Sequence variants of a minibinder against UPF0102 protein C4B57_05295

The target was the bacterial UPF0102 protein C4B57_05295, with the sequence: MNPEPMNTRRHNYAKELGKKAEEIAEAFFREKGYHIVERNYQVPCGEIDLILEDRSRVIFVEVKSRVNAKYGLPQEAITYHKRRQIIRVAKWYLQERGCLDREIRFDVLAIRFHGFKKPAIEHIPWAFDLEE

The site comprised a helix, the following loop and strand, and a loop near the C terminus. The starting binder had 64 residues: LEGMTPAEARRELARLGRLAIAAMRARGYSPETVERVRAAIRRLSRDPRKFRTAYQNIRLYMIP

Modelled complex:
Amino acid sequence: MNPEPMNTRRHNYAKELGKKAEEIAEAFFREKGYHIVERNYQVPCGEIDLILEDRSRVIFVEVKSRVNAKYGLPQEAITYHKRRQIIRVAKWYLQERGCLDREIRFDVLAIRFHGFKKPAIEHIPWAFDLEE
Amino acid sequence: LEGMTPAEARRELARLGRLAIAAMRARGYSPETVERVRAAIRRLSRDPRKFRTAYQNIRLYMIP
């Protein structure tokens, strides 16, 4: 019995979809004029999918993706645990880069794949605030 | 901050800043990191255009 080959195949499929979603997200934000400062920023307390900047702000982005055979519903809010992880990683980033004087923002980019159709993209700026 | 004069806002930011610093110390942040955050809050609090960023720093370090 070789469960590892089955798990490896499923893992590779999910990895490919996540990589595609991140590529779509990068293209989306570049088109809007943002600078992408970090991709897949990983520290011991977690990770952030994209870190962007504009003239005055640092923007932390969570990229969410789904495969959906039908026209999608509005994207779900980020879980409490994920928000706290993102905040902890953001603190790490700001301290490491000496960016304590910069305003920050937390965004979500929701991507829904619809088979052969062009993916649906929803950008949710200010997806959550600190503490509330 | 909303509806406050700059002097009132500075006093409130100073009060909240002390709470954030106490929380950081309780959580074991290094003295160097604590001082950098304290200095940032103080610096930002001198400029009314930066009060929101000062407050953001306070809230950021109140969160565990």

No binding was measured; all structures and outcomes came from computational prediction. Below, residues numbered up to 64 are the binder's, and higher numbers are the target's.

Initially, binder helix 2 set T33 against Q95, A40 against L100, and R43 and L44 against D101. Helix 3 and the tail reached across I87, K91, Q95, L100, E103, I104 and L130. Each candidate was made from, and compared with, the best design so far, termed the parent sequence.

The first candidate, L44K with Q56I, was predicted to be a far worse binder. L44 had rested on D101, while Q56 had contacted E103 and hydrogen-bonded to the I104 backbone. An isoleucine side chain cannot make that bond, a plausible cause, but no reliable complex was obtained.

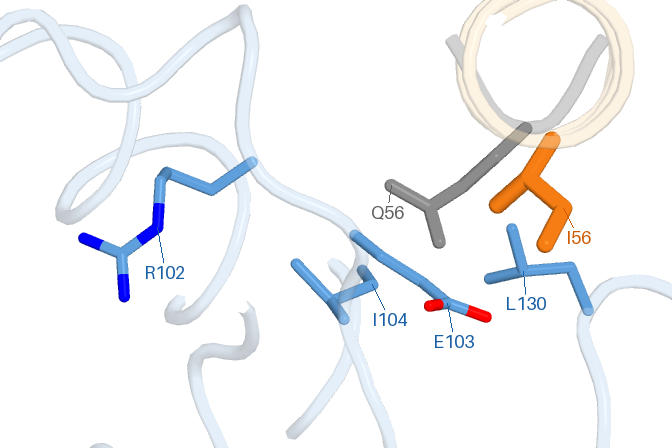
Q56I is overlaid on the parent pose near target E103 and I104, with the old side chain gray, the new one orange and target residues blue. In every panel, a dashed line is a polar contact in that particular model; the text follows the consensus of the predictions, so the two can differ.

There was reason to expect that R36F, R43T and L44Y together made binding neither stronger nor weaker. T43 gave up the salt bridge to D101, while F36 lay against G98 and L100, and Y44 covered L100 and D101. Added aromatic packing may have offset the lost charge pair. The parent sequence was retained.

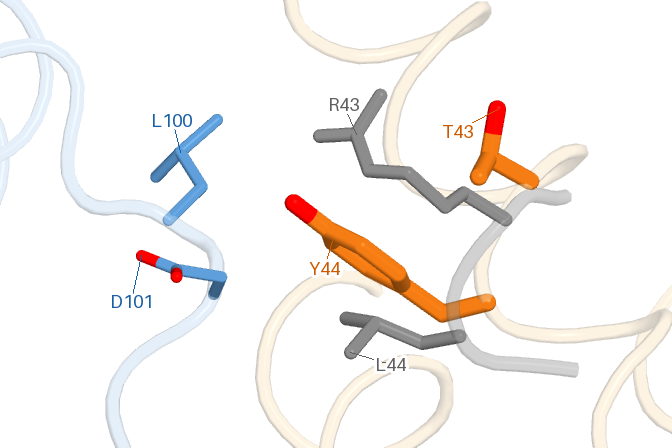
L44Y and R43T are shown beside target L100 and D101.

With V37W, R43H and Q56E swapped in, the binder ended up far weaker in the prediction and could not be placed with confidence. Histidine is a poor substitute for arginine opposite D101, and glutamate lacks the glutamine's hydrogen-bond donor while bringing negative charge near E103. Either change, or the bulk of W37 near L100, could have been responsible.

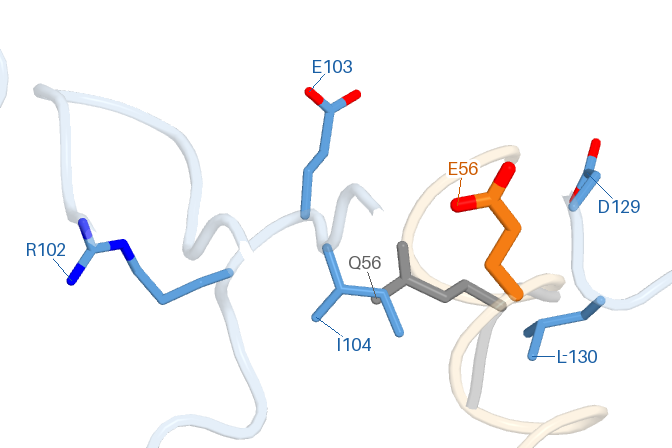
Q56E is shown with target R102, E103 and I104.

The computed affinity of the L19Q and A40T candidate came out ahead, and it became the parent sequence. Position 19, in helix 1, made no lasting target contact before or after. T40 lay on L100 as alanine had, and R36 and Y61 now joined it. Fuller enclosure of this hydrophobic residue may explain the gain, although neither mutation was tested alone.

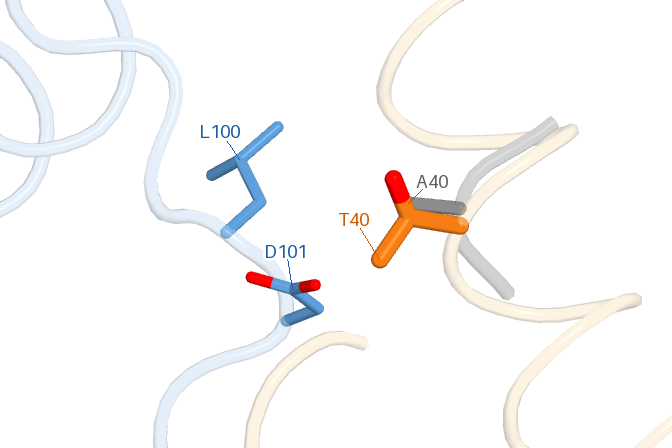
A40T is shown next to target L100 and D101.

In the model, R36M, R52E and Q56R appeared to leave the binder worse at binding. M36 kept the L100 contact and added Q95, but charge reversal at position 52 removed a salt bridge to E103. R56 still bonded to the I104 backbone but no longer packed against that residue. These helix 3 losses probably outweighed the added contact.

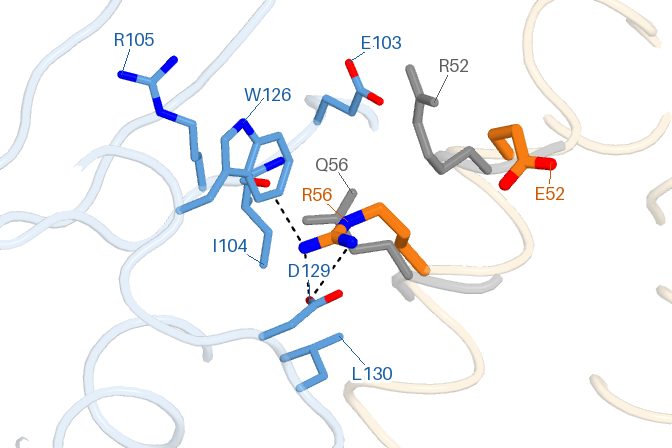
Q56R and R52E are shown with target E103, I104 and R105.

The next candidate, L44F with P64L, was predicted to bind far worse. L44 had touched D101, whereas the terminal P64 had only grazed R84, R88 and K91. No dependable pose emerged, and the old contacts did not explain the loss, particularly as tyrosine had been tolerated at position 44.

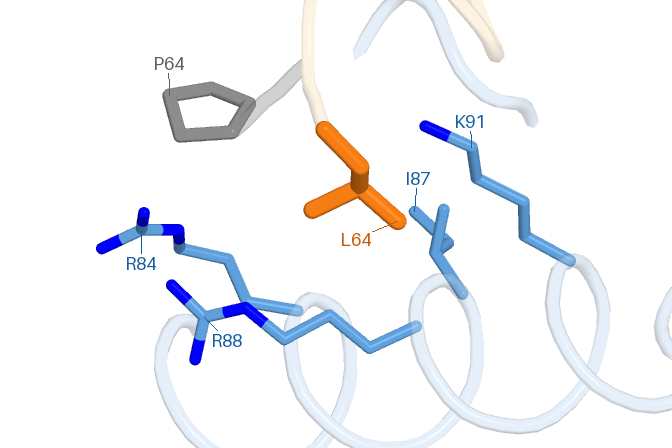
P64L is shown near target R84, R88 and K91.

R59F, L60Q and P64E were together expected to make binding much weaker, and the binder's placement became uncertain. R59 had bonded to the L130 backbone, and L60 had nestled among K91, I104 and L130. A polar glutamine probably suited that largely hydrocarbon environment poorly, though its effect was not isolated.

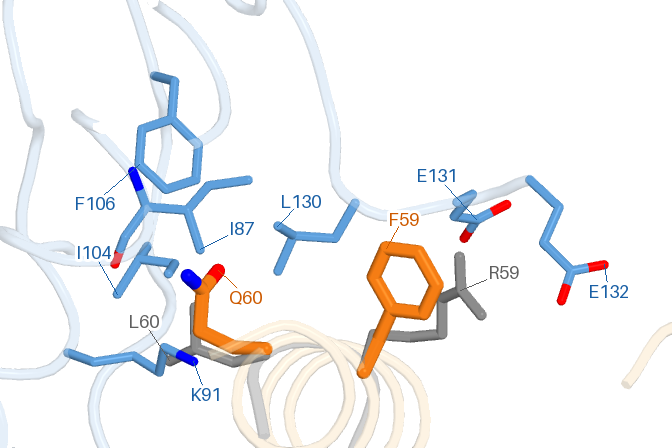
L60Q and R59F are overlaid on the parent pose near target K91, I104 and L130.

Introducing Y29T, T33I and P64K produced a weaker predicted binder. I33 still met Q95, T29 lost the tyrosine's marginal contacts, and K64 brushed R88 and K91. Elsewhere, R27 came close to K91, and the R52–E103 salt bridge and the L60 backbone bond to K91 disappeared. Positive charge near the basic target helix may have shifted the binder.

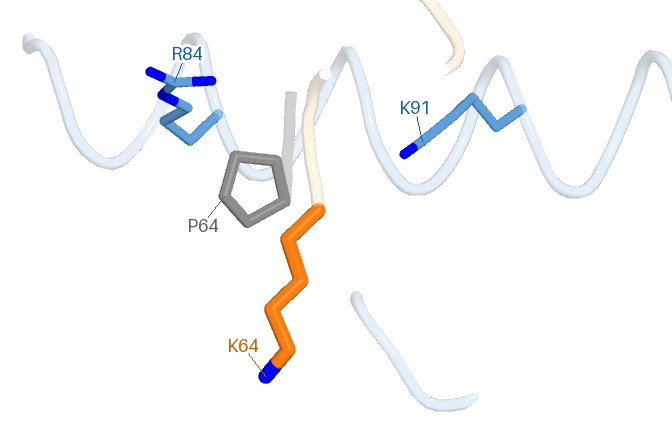
P64K is shown with target R84 and K91.

Set against the parent sequence, the modelled affinity of the T40M, L44R and I63Y candidate fell far behind. M40 contacted D101 instead of L100, R44 bonded to the D101 backbone, and Y63 exchanged L130 for R84. R36 also left L100, and the Q56–I104 and L60–K91 hydrogen bonds were lost, suggesting that the larger side chains displaced the binder.

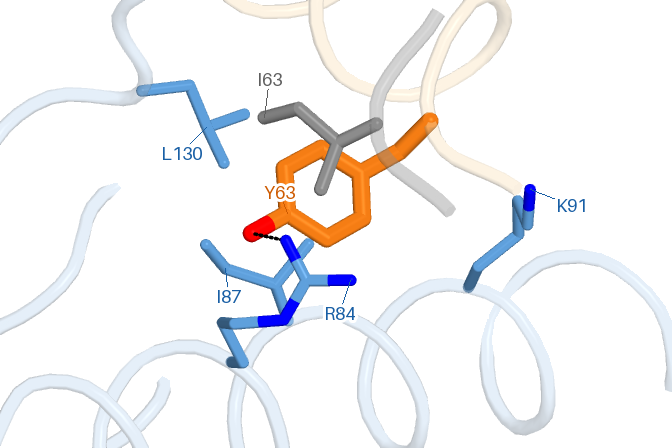
I63Y is shown among target R84, I87, K91 and L130.

T33H with Y61T appeared in the model to leave the binder far worse at binding, with no well-defined complex. Both original residues had contacted Q95, and Y61 had also hydrogen-bonded to it while lying across K91 and L100. Threonine was probably too short to span these partners, although H33 may have contributed.

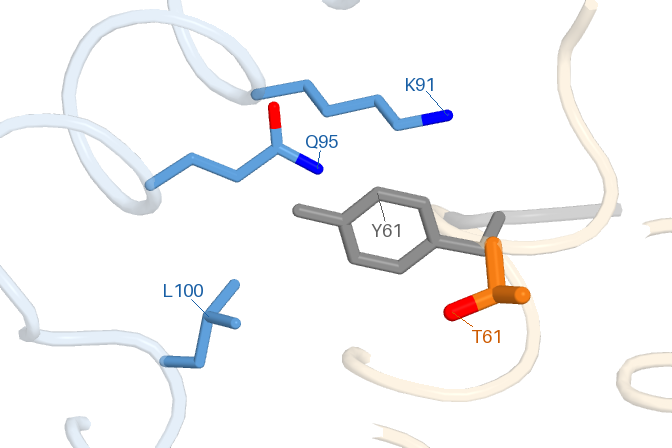
Y61T is shown with target K91, Q95 and L100.

The combination T53I, R59L and P64D was predicted to be a better binder and was carried forward. I53 extended its packing from D101 to R102. L59 stayed on L130 and E131 without the arginine's hydrogen bond, while Y55 gained a bond to E131, and R36 and Y61 drew away from L100. D64 bonded through its backbone to R84, and its negative charge plausibly suited the basic helix, though glutamate there had not rescued an earlier candidate. The individual contributions were unresolved.

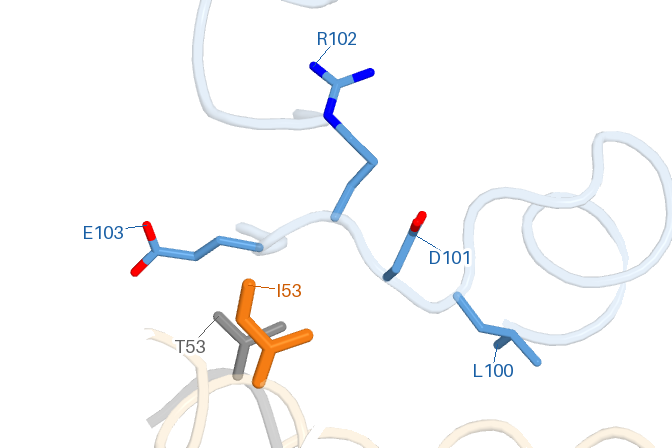
T53I is shown beside target D101, R102 and E103.

There was reason to expect much weaker binding from T40M with Q56F, for which no trustworthy pose was found. In the parent sequence, T40 touched L100, and Q56 bonded to the backbones of both R102 and I104. A phenyl ring cannot replace those bonds, but methionine at position 40 had also accompanied an earlier large loss, so both were suspect.

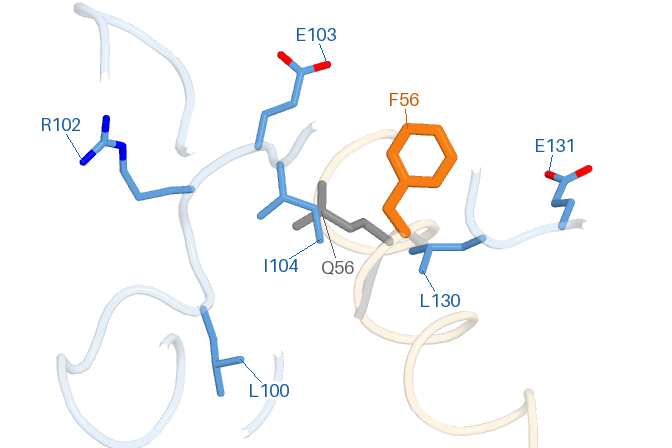
Q56F is overlaid on the parent pose near target R102, E103 and I104.

With T33S, Q56Y and N57G, the binder ended up far weaker by prediction, and its position was unresolved. T33 had only skimmed Q95, but Q56 and N57 had both bonded to target backbone, the latter at L100. Tyrosine probably could not reproduce the glutamine's geometry, and glycine may have destabilized helix 3.

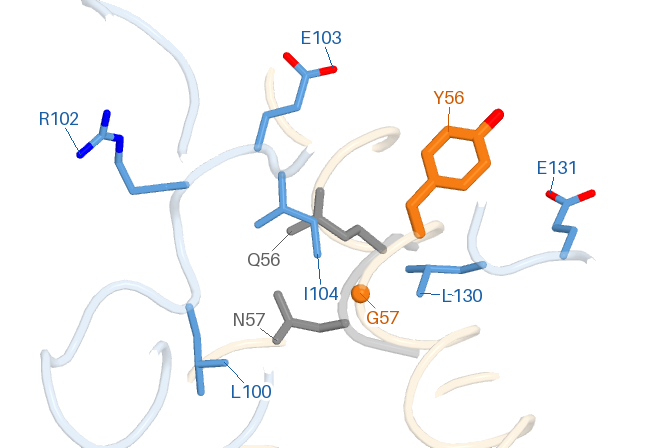
Q56Y and N57G are overlaid on the parent pose near target L100, R102 and I104.

The predicted affinity of the R52A and Y55N candidate came out about even, and the parent sequence was kept. The R52–E103 salt bridge and the Y55–E131 hydrogen bond both vanished. They seemed dispensable here, perhaps because water competes well for such polar partners.

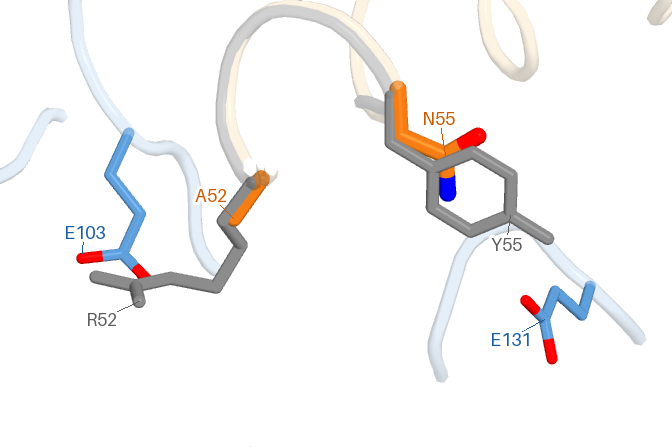
Y55N and R52A are shown with target E103 and E131.

In the model, T33L, N57L and L59R appeared to improve binding, and all were adopted. L33 turned a glancing contact with Q95 into packing, L57 replaced a bond to the L100 backbone with packing against that leucine, and the restored R59 bonded to the L130 backbone again. R36 gained a bond to the Q95 backbone, T40 reached D101, and R43 formed a salt bridge with it, although I53 left R102. The gain plausibly reflected hydrophobic and polar contacts together.

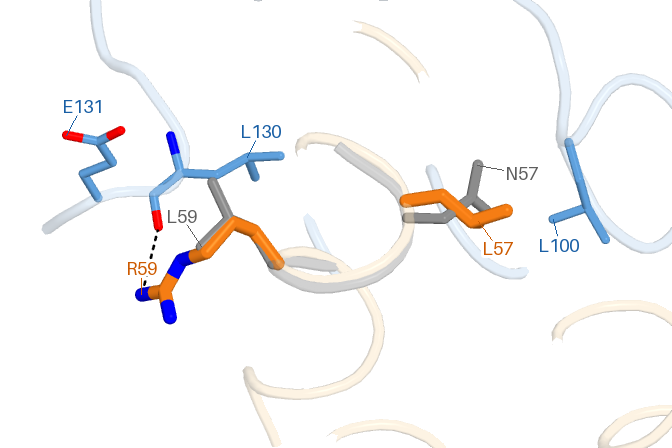
L59R and N57L are shown with target L100, L130 and E131.

Y29K with I53D gave a far worse predicted binder. K29 lost the tyrosine's light contacts with K91 and Q95. I53 had lain against D101 and E103, whereas D53 put a negative charge beside E103, and Q56 lost its E103 contact and its bond to the R102 backbone. Repulsion was a likely cause, though not separable from Y29K.

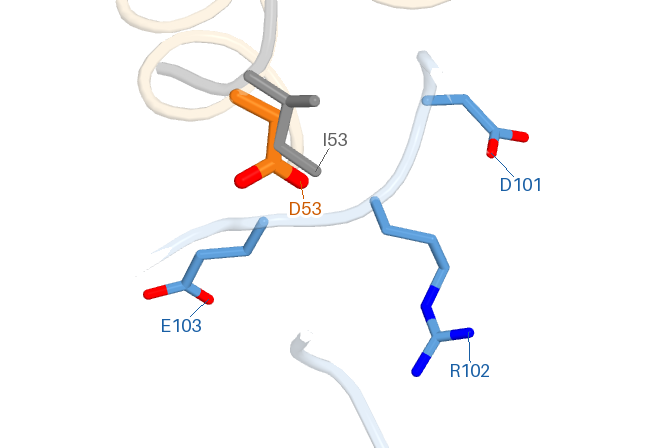
I53D is shown beside target D101, R102 and E103.

The best design carried L19Q, T33L, A40T, T53I, N57L and P64D. It had a confidently modelled interface and was predicted to bind far better than the start. Its sequence was: LEGMTPAEARRELARLGRQAIAAMRARGYSPELVERVRATIRRLSRDPRKFRIAYQLIRLYMID

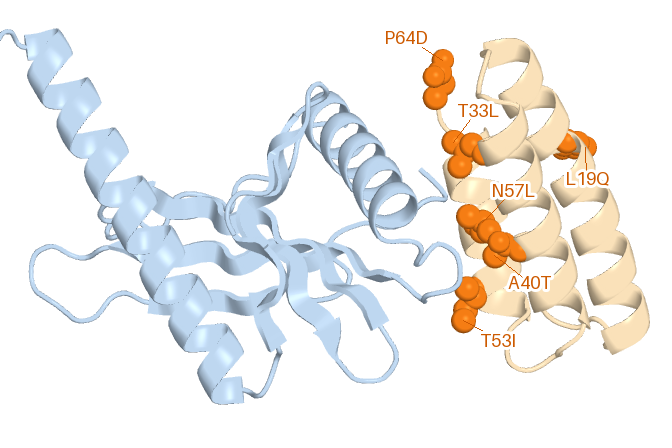
The final complex is shown with the target pale blue, the binder pale orange and side chains differing from the start as orange spheres.

Overall, the predictions favored an interface carried by helix 3 and the tail, although mutations were always tested in groups. They favored glutamine at position 56, bonding to the R102 and I104 backbone; every candidate that replaced it fared worse. They also favored aliphatic L60 and I63 against I87, K91, I104 and L130, and tyrosine at 61 spanning K91, Q95 and L100. Around this core, the preferred residues were leucine at 33 and 57, isoleucine at 53, a compact threonine at 40, arginine at 59 and aspartate at 64, while the polar contacts of positions 43, 52 and 55 seemed less important. The predictions argued against methionine at 40, basic residues at 44, polar replacements at 60 and 61, tyrosine at 63, negative charge beside E103, and added positive charge near R88 and K91.